# Mutations in a minibinder against a DUF2442 domain-containing protein

The target is a bacterial DUF2442 domain-containing protein.

Target sequence: MFLQVTAAKYVNGYKIELSFNDGRHGIADLTDALSGPVFEPLNNESQFSDFRVDEELETIVWATGADMAPEYLYFQAFKDNKELQEQFRQWGYIHQ

Starting binder sequence: MSLREKIEEIHEKLIEVGKDPKEILKEIEELEKEIKKLSKEERKELKKYISALEKTIERMGKGELPIIKPEYEPYAEPFEELAEKLEELLQ

Backbone model:
Amino acid sequence: MFLQVTAAKYVNGYKIELSFNDGRHGIADLTDALSGPVFEPLNNESQFSDFRVDEELETIVWATGADMAPEYLYFQAFKDNKELQEQFRQWGYIHQ
Amino acid sequence: MSLREKIEEIHEKLIEVGKDPKEILKEIEELEKEIKKLSKEERKELKKYISALEKTIERMGKGELPIIKPEYEPYAEPFEELAEKLEELLQ
């Protein structure tokens, strides 16, 4: 089953509150994720807060046109969840 | 297995570590041919699944977070070409 973002709400700074189609809800802090040509412009809170959940892509799309994989947002929201560590290893986000 | 299930399986292989990018490219090429045989109505029913796969491939080709896997870097252009072909089939 494809992972899908079902809701997103700006919190403050570079944090987004996210809901997923598996019923989980959490806050992703993307402070250290906004590098490279696509994401560097979002290191501005005004630009970073200007996003929506795209119904076709079922993830976050910023006004700049940038988007993020639902799996990465899920990792950032739940990185400390002990039940999900094996999944994060399989996705390559952690190496232990 | 159904075409939808094949799309989901290939997508999972793309986002997991330890998969061979040459084998995945071949699977996507075969998948593209199968999708081409569908009617426009059948493609419309699978649009969501094809779009998700196409977008994952596009993120890999552009080196966007979180998709950069060093083993895929030599294959960026073939992946981008297949993403373009899949995008065209969604029209």

All structures and effects on binding described here are computational predictions, not measurements.

## Step 1: leucine in place of Val17

The binder's Val17 sits in a loop and forms a backbone-to-backbone hydrogen bond with the target's Gln90. With leucine here, predicted binding is much weaker, and the starting design stays. The variant has no reliable placement on the target. Leucine has the same backbone groups, so valine's compact, beta-branched side chain may matter for shaping the loop.

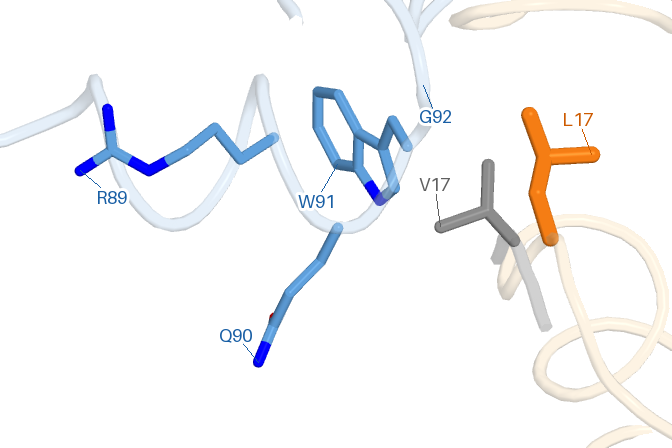
Leucine in place of Val17, overlaid on the earlier pose, with the old side chain gray, the new one orange and the target's Arg89, Gln90, Trp91 and Gly92 blue. Only one of the repeated predictions is pictured each time, with dashes for its possible hydrogen bonds; the text counts only contacts that most of the models share.

## Step 2: leucine in place of Ile15

Ile15, in the binder's first helix, rests against the target's Glu71 and Trp91. The mutation is expected to reduce affinity sharply and is dropped. No dependable bound arrangement emerges. Since the two side chains are isomers, the site probably depends on shape as well as hydrophobicity.

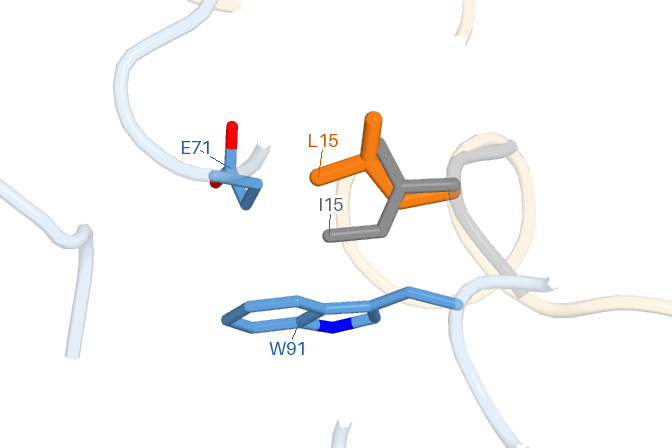
Leucine in place of Ile15, overlaid on the earlier pose beside the target's Glu71 and Trp91.

## Step 3: leucine in place of Glu8, glutamate in place of Val17

Glu8, in the binder's first helix, touches the target's Phe2, while Val17 bonds to the target's Gln90. The pair comes out behind the starting design in the prediction and is set aside. Both contacts survive, and the new glutamate reaches the target's Gly92, but the binder's Leu65 and Pro66 lose the target's Ala33 and Ala69, respectively. These losses may explain the decline, though neither mutation can be singled out.

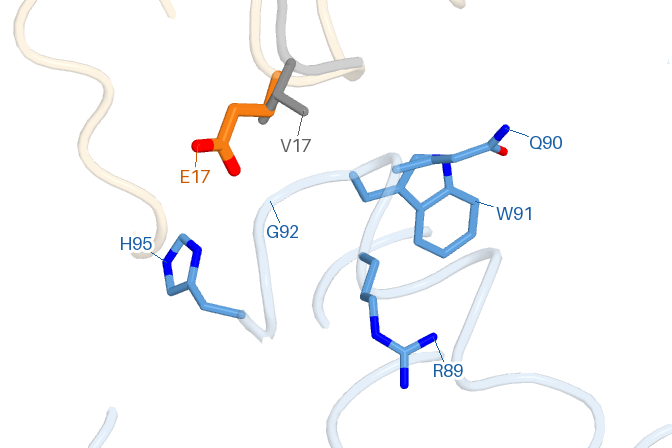
Glutamate in place of Val17, near the target's Gln90, Trp91 and Gly92.

## Step 4: glutamine in place of Leu65

The binder's loop residue Leu65 lies against the target's Ala33. The predicted effect is positive, and this variant becomes the best design so far. Gln65 hydrogen-bonds to the backbone of the target's Asp67 and contacts the adjacent Met68. An amide seems to suit this exposed backbone, which leucine's side chain cannot hydrogen-bond to, enough to offset a lost contact between the binder's Pro66 and the target's Ala69.

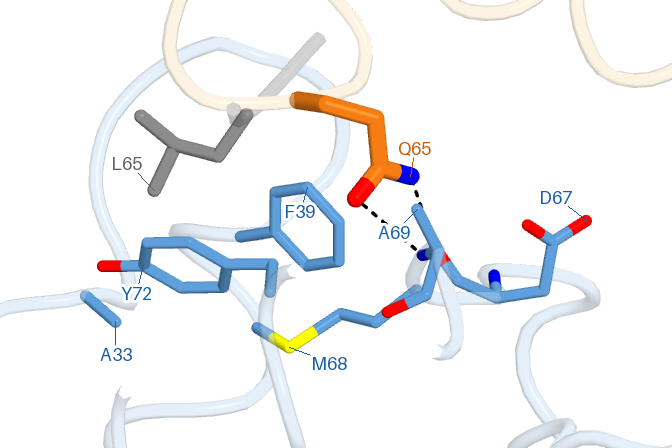
Glutamine in place of Leu65, with the target's Ala33, Asp67, Met68 and Ala69.

## Step 5: isoleucine in place of His11, tyrosine in place of Lys47, isoleucine in place of Pro66

The binder's His11, in the first helix, contacts the target's Phe2. Lys47, in the third helix, grazes the target's Glu56, and the loop's Pro66 meets the target's Tyr72. Predicted affinity is far lower than for the best design so far, and none of the mutations is kept. The complex is too uncertain to interpret, though losing histidine's ring or proline's rigidity could contribute.

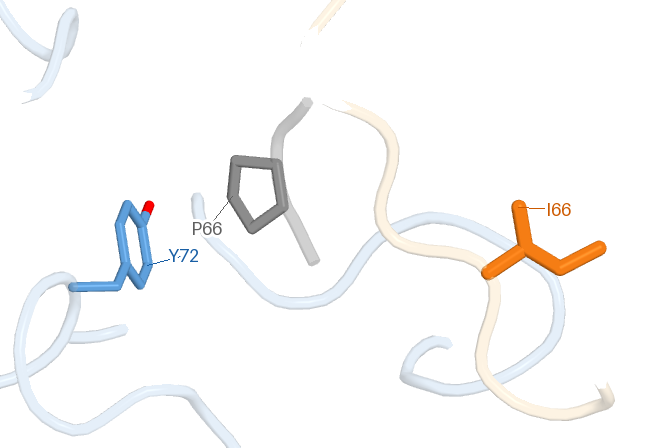
Isoleucine in place of Pro66, superimposed on the earlier pose beside the target's Tyr72.

## Step 6: alanine in place of Arg59

Arg59, in the binder's third helix, forms a salt bridge with the target's Asp67 and leans on the target's Ala69. Alanine comes out far behind in the prediction and is discarded. The binder can no longer be placed with confidence. A methyl group has neither arginine's reach nor its charge, which suggests that the salt bridge is an anchor.

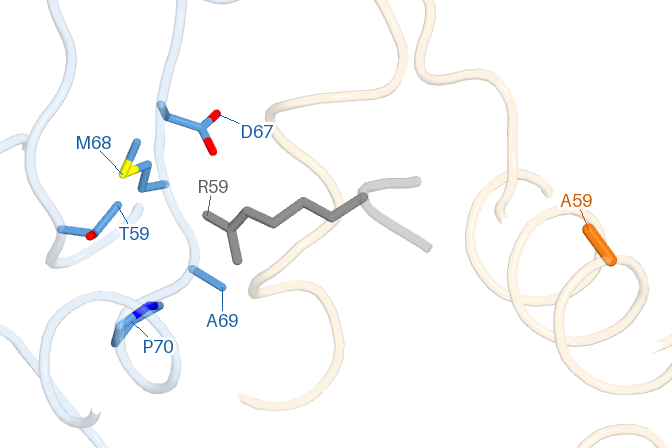
Alanine in place of Arg59, overlaid on the earlier pose near the target's Asp67 and Ala69.

## Step 7: asparagine in place of His11, phenylalanine in place of Leu14, glycine in place of Gln65

In the binder, His11 touches the target's Phe2, Leu14 on the same helix has no consistent target contact, and Gln65 engages the target's Asp67 and Met68. The predicted effect is strongly negative, so the best design so far stands. No trustworthy interface is modelled. Glycine removes the amide gained in step 4, but either helix mutation could also be responsible.

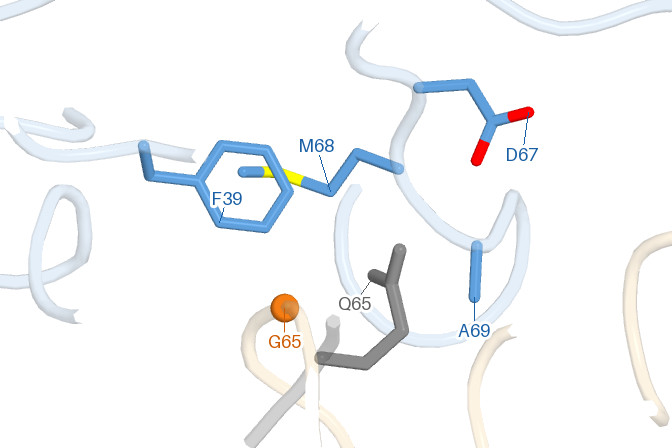
Glycine in place of Gln65, with the target's Phe39, Asp67, Met68 and Ala69.

## Step 8: tryptophan in place of Ile7, arginine in place of Lys48

Ile7, in the binder's first helix, only brushes the target's Phe2, and Lys48, in the third, forms a salt bridge with the target's Glu58. Predicted binding is weaker, and both mutations are dropped. Trp7 makes no more contact despite its bulk, while Arg48 hardly engages the glutamate. The lost salt bridge is a plausible cause, as keeping a charge does not guarantee keeping its geometry.

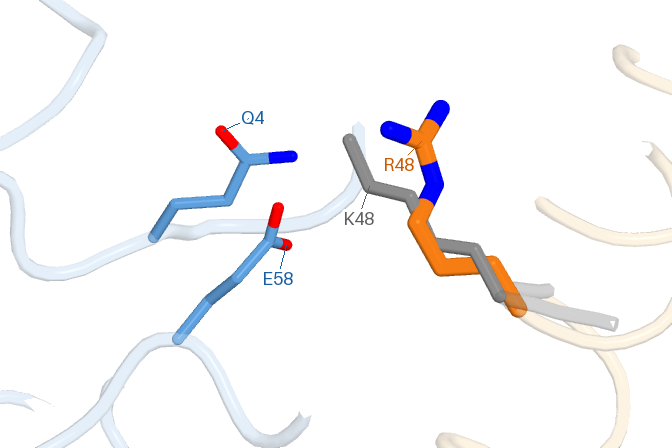
Arginine in place of Lys48, near the target's Gln4 and Glu58.

## Step 9: valine in place of Ile15, valine in place of Arg59, methionine in place of Gln65

The binder's Ile15 meets the target's Glu71 and Trp91, while Arg59 and Gln65 hold the side chain and backbone of the target's Asp67. The combination is expected to reduce affinity greatly and is not retained. Its position on the target is uncertain. Neither valine nor methionine can replace the polar links to the aspartate, which probably contributes.

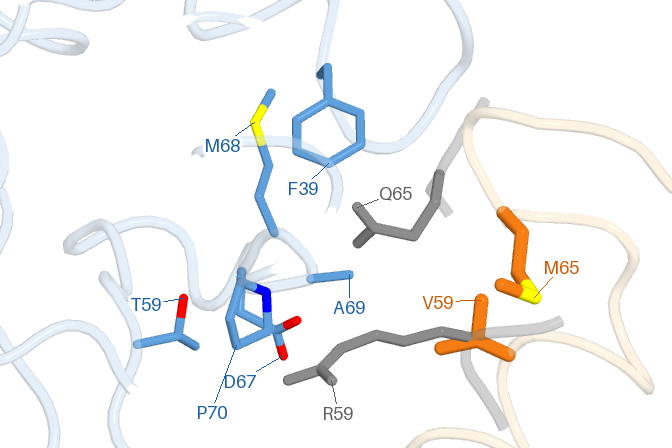
Valine in place of Arg59 and methionine in place of Gln65, superimposed on the earlier pose around the target's Asp67, Met68 and Ala69.

## Step 10: tyrosine in place of Val17, tryptophan in place of Tyr49, lysine in place of Gln65

The binder's Val17 bonds to and rests on the target's Gln90. Tyr49, in the third helix, contacts the target's Phe2, and Gln65 engages the target's Asp67 and Met68. Predicted affinity is much lower, leaving the best design so far unchanged.

Tyr17 keeps the backbone bond and lies against the target's Gly92, and Trp49 still meets the target's Phe2. Lys65 touches the target's Phe39 instead of glutamine's partners. That lost hydrogen bond may matter, although its effect cannot be separated from those of the larger aromatics.

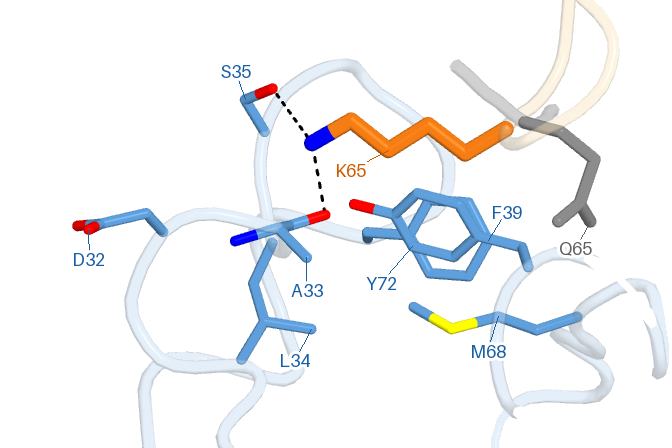
Lysine in place of Gln65, with the target's Ala33, Phe39, Met68 and Tyr72.

## Step 11: arginine in place of Lys47, lysine in place of Ser51

Both positions in the binder's third helix face the target's Glu56, which Lys47 grazes and Ser51 hydrogen-bonds to. Predicted binding is much stronger, making this the best design so far. Arg47 forms a salt bridge with that glutamate, and Lys51 lies along the target's Glu56 and Leu57. Long, positive side chains appear to suit this acidic stretch, though the gain belongs to the pair.

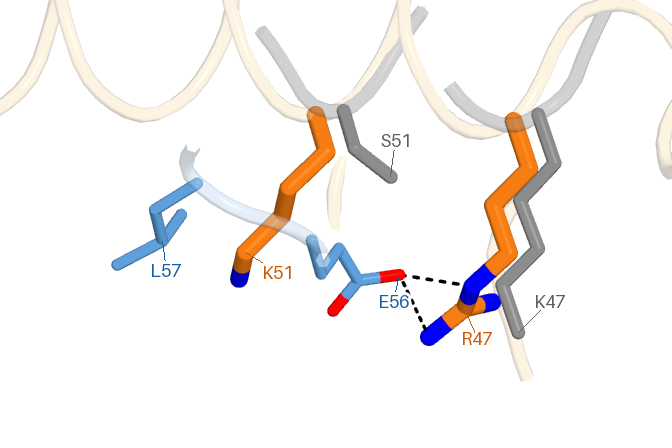
Arginine in place of Lys47 and lysine in place of Ser51, beside the target's Glu56 and Leu57.

## Step 12: leucine in place of Ala52, aspartate in place of Glu64, valine in place of Ile67

Ala52, in the binder's third helix, touches the target's Phe2. In the binder's loop, Glu64 contacts the target's Val38, and Ile67 the target's Tyr72 and Tyr93. Together the mutations are expected to enhance affinity, and all three are carried forward.

Leu52 spans the target's Phe2, Leu57 and Glu58, while the shortened loop residues keep their partners. Elsewhere in the binder, His11 gains a hydrogen bond to the target's Glu71, Pro66 reaches the target's Phe39 and Met68, and Arg47 loses its salt bridge. Fuller packing is a likely reason for the gain, but no single mutation is isolated.

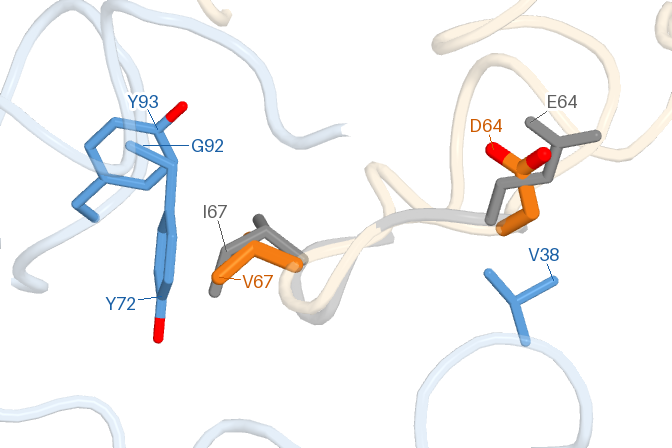
Valine in place of Ile67 and aspartate in place of Glu64, with the target's Val38, Tyr72 and Tyr93.

## Step 13: arginine in place of Lys51, tyrosine in place of Leu53

In the binder's third helix, Lys51 rests on the target's Glu56, and Leu53 skims the target's Phe2. Predicted affinity is essentially unchanged, so the best design so far stays. Arg51 and Arg47 both form salt bridges with the target's Glu56, and Arg51 also touches the target's Leu57, while Tyr53 remains peripheral. These gains may be cancelled as the binder's Glu8 loses the target's Met1 and His11 loses its hydrogen bond.

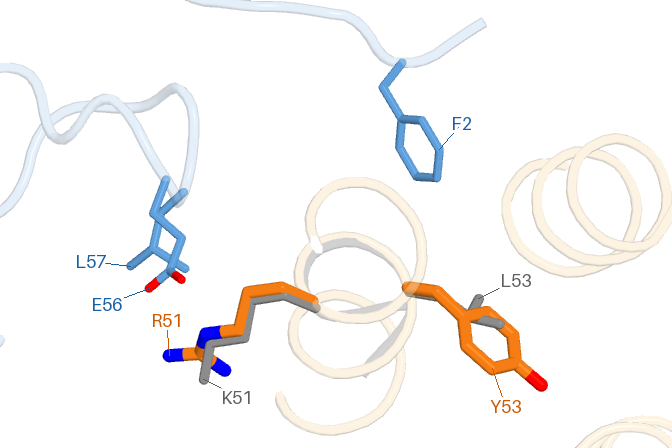
Arginine in place of Lys51 and tyrosine in place of Leu53, near the target's Phe2, Glu56 and Leu57.

## Step 14: aspartate in place of Glu8, arginine in place of Lys48, glutamine in place of Arg59

The binder's Glu8 contacts the target's Met1 and Phe2, while Lys48 and Arg59 form salt bridges with the target's Glu58 and Asp67, respectively. This variant comes out far behind in the prediction and is dropped. It yields no reliable complex. Removing the charge at position 59 is a likely contributor, in line with step 6.

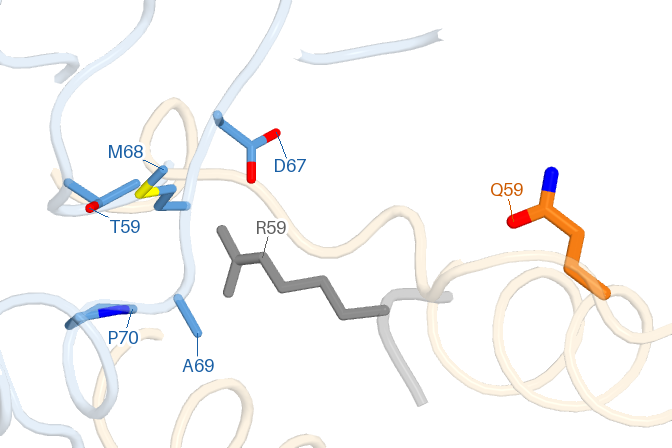
Glutamine in place of Arg59, overlaid on the earlier pose near the target's Asp67 and Ala69.

## Step 15: histidine in place of Arg59, asparagine in place of Gln65

The binder's Arg59 pairs with the target's Asp67, and Gln65 now hydrogen-bonds to the target's backbone at both Asp67 and Ala69. The predicted effect is negative, and neither mutation is kept.

His59 offers the aspartate a hydrogen bond instead of a salt bridge, and Asn65 only brushes the target's Phe39 and Ala69. The binder's Glu8 and Pro66 also lose the target's Met1 and Met68, respectively. Both replacements seem too short to reproduce the earlier interactions.

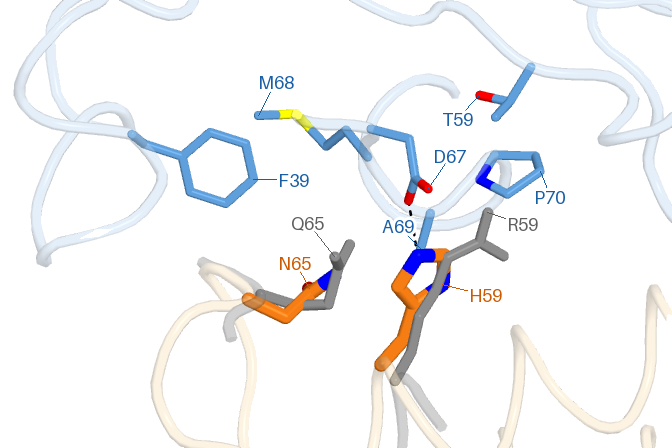
Histidine in place of Arg59 and asparagine in place of Gln65, with the target's Phe39, Asp67 and Ala69.

## Step 16: glutamine in place of Ile7, serine in place of Ile15

The binder's Ile7 now sits against the target's Phe2, and Ile15 against the target's Glu71 and Trp91. Predicted binding is far weaker, so both isoleucines stay. The variant has no well-defined placement. Polar side chains probably cover these aromatic residues poorly, and position 15 is already sensitive in step 2.

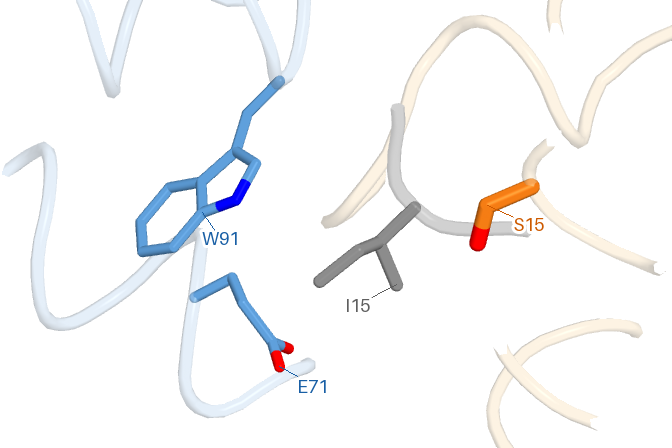
Serine in place of Ile15, superimposed on the earlier pose beside the target's Glu71 and Trp91.

## Step 17: glutamate in place of Ile15, glutamine in place of Tyr49, tryptophan in place of Arg59

In the binder, Ile15 contacts the target's Glu71 and Trp91, Tyr49 the target's Phe2, and Arg59 the target's Asp67 and Ala69. Predicted affinity is much lower, and the variant is set aside.

Glu15 loses the target's Trp91 and puts a negative charge beside the target's Glu71, while Gln49 still touches the target's Phe2. Trp59 spreads over the target's Thr59 and Asp67 through Pro70, with a hydrogen bond replacing the salt bridge. The binder's Arg47 regains its salt bridge, and Glu8 loses the target's Met1. Repulsion and the missing charge at position 59 plausibly outweigh the added contacts.

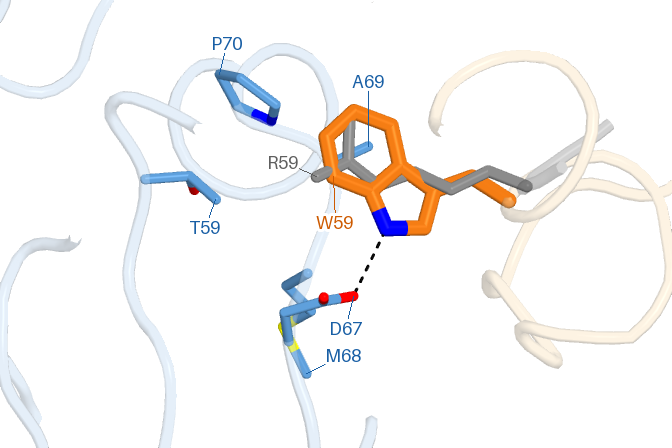
Tryptophan in place of Arg59, with the target's Thr59, Asp67, Met68, Ala69 and Pro70.

## The final design and what the target wants

The best design overall comes from step 12. It carries the new residues Arg47, Lys51, Leu52, Asp64, Gln65 and Val67, and its predicted binding is much stronger than that of the start, with a confidently modelled interface.

Final binder sequence: MSLREKIEEIHEKLIEVGKDPKEILKEIEELEKEIKKLSKEERKELRKYIKLLEKTIERMGKGDQPVIKPEYEPYAEPFEELAEKLEELLQ

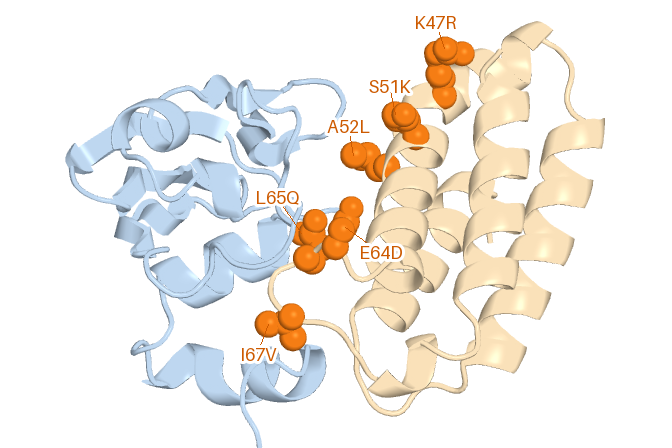
The whole final complex, with the target pale blue, the binder pale orange and the side chains that differ from the start as orange spheres.

The predictions favor a binder that surrounds the target's Phe2, here with Ile7, Glu8, His11, Tyr49 and Leu52. They prefer beta-branched hydrophobic residues at binder positions 15 and 17: isoleucine against the target's Glu71 and Trp91, and valine where the backbone pairs with the target's Gln90.

Along the target's acidic Glu56, Glu58 and Asp67, they favor long, positive side chains. The binder's Arg59 has the clearest support, accompanied by Lys48, Lys55 and the jointly introduced Arg47 and Lys51. In the binder's loop, glutamine at position 65 has the reach and the amide to bond to the target's backbone, while Pro66 and Val67 cover the target's Phe39, Tyr72 and Tyr93 between them.

The predictions argue against removing the charge at binder position 59, reshaping position 15 or enlarging position 17. On the less direct evidence of combined mutations, they also disfavor shortening Gln65 or placing an acid beside the target's Glu71. Even a conservative swap can lower predicted affinity sharply, and extra contacts do not reliably make up for those it displaces.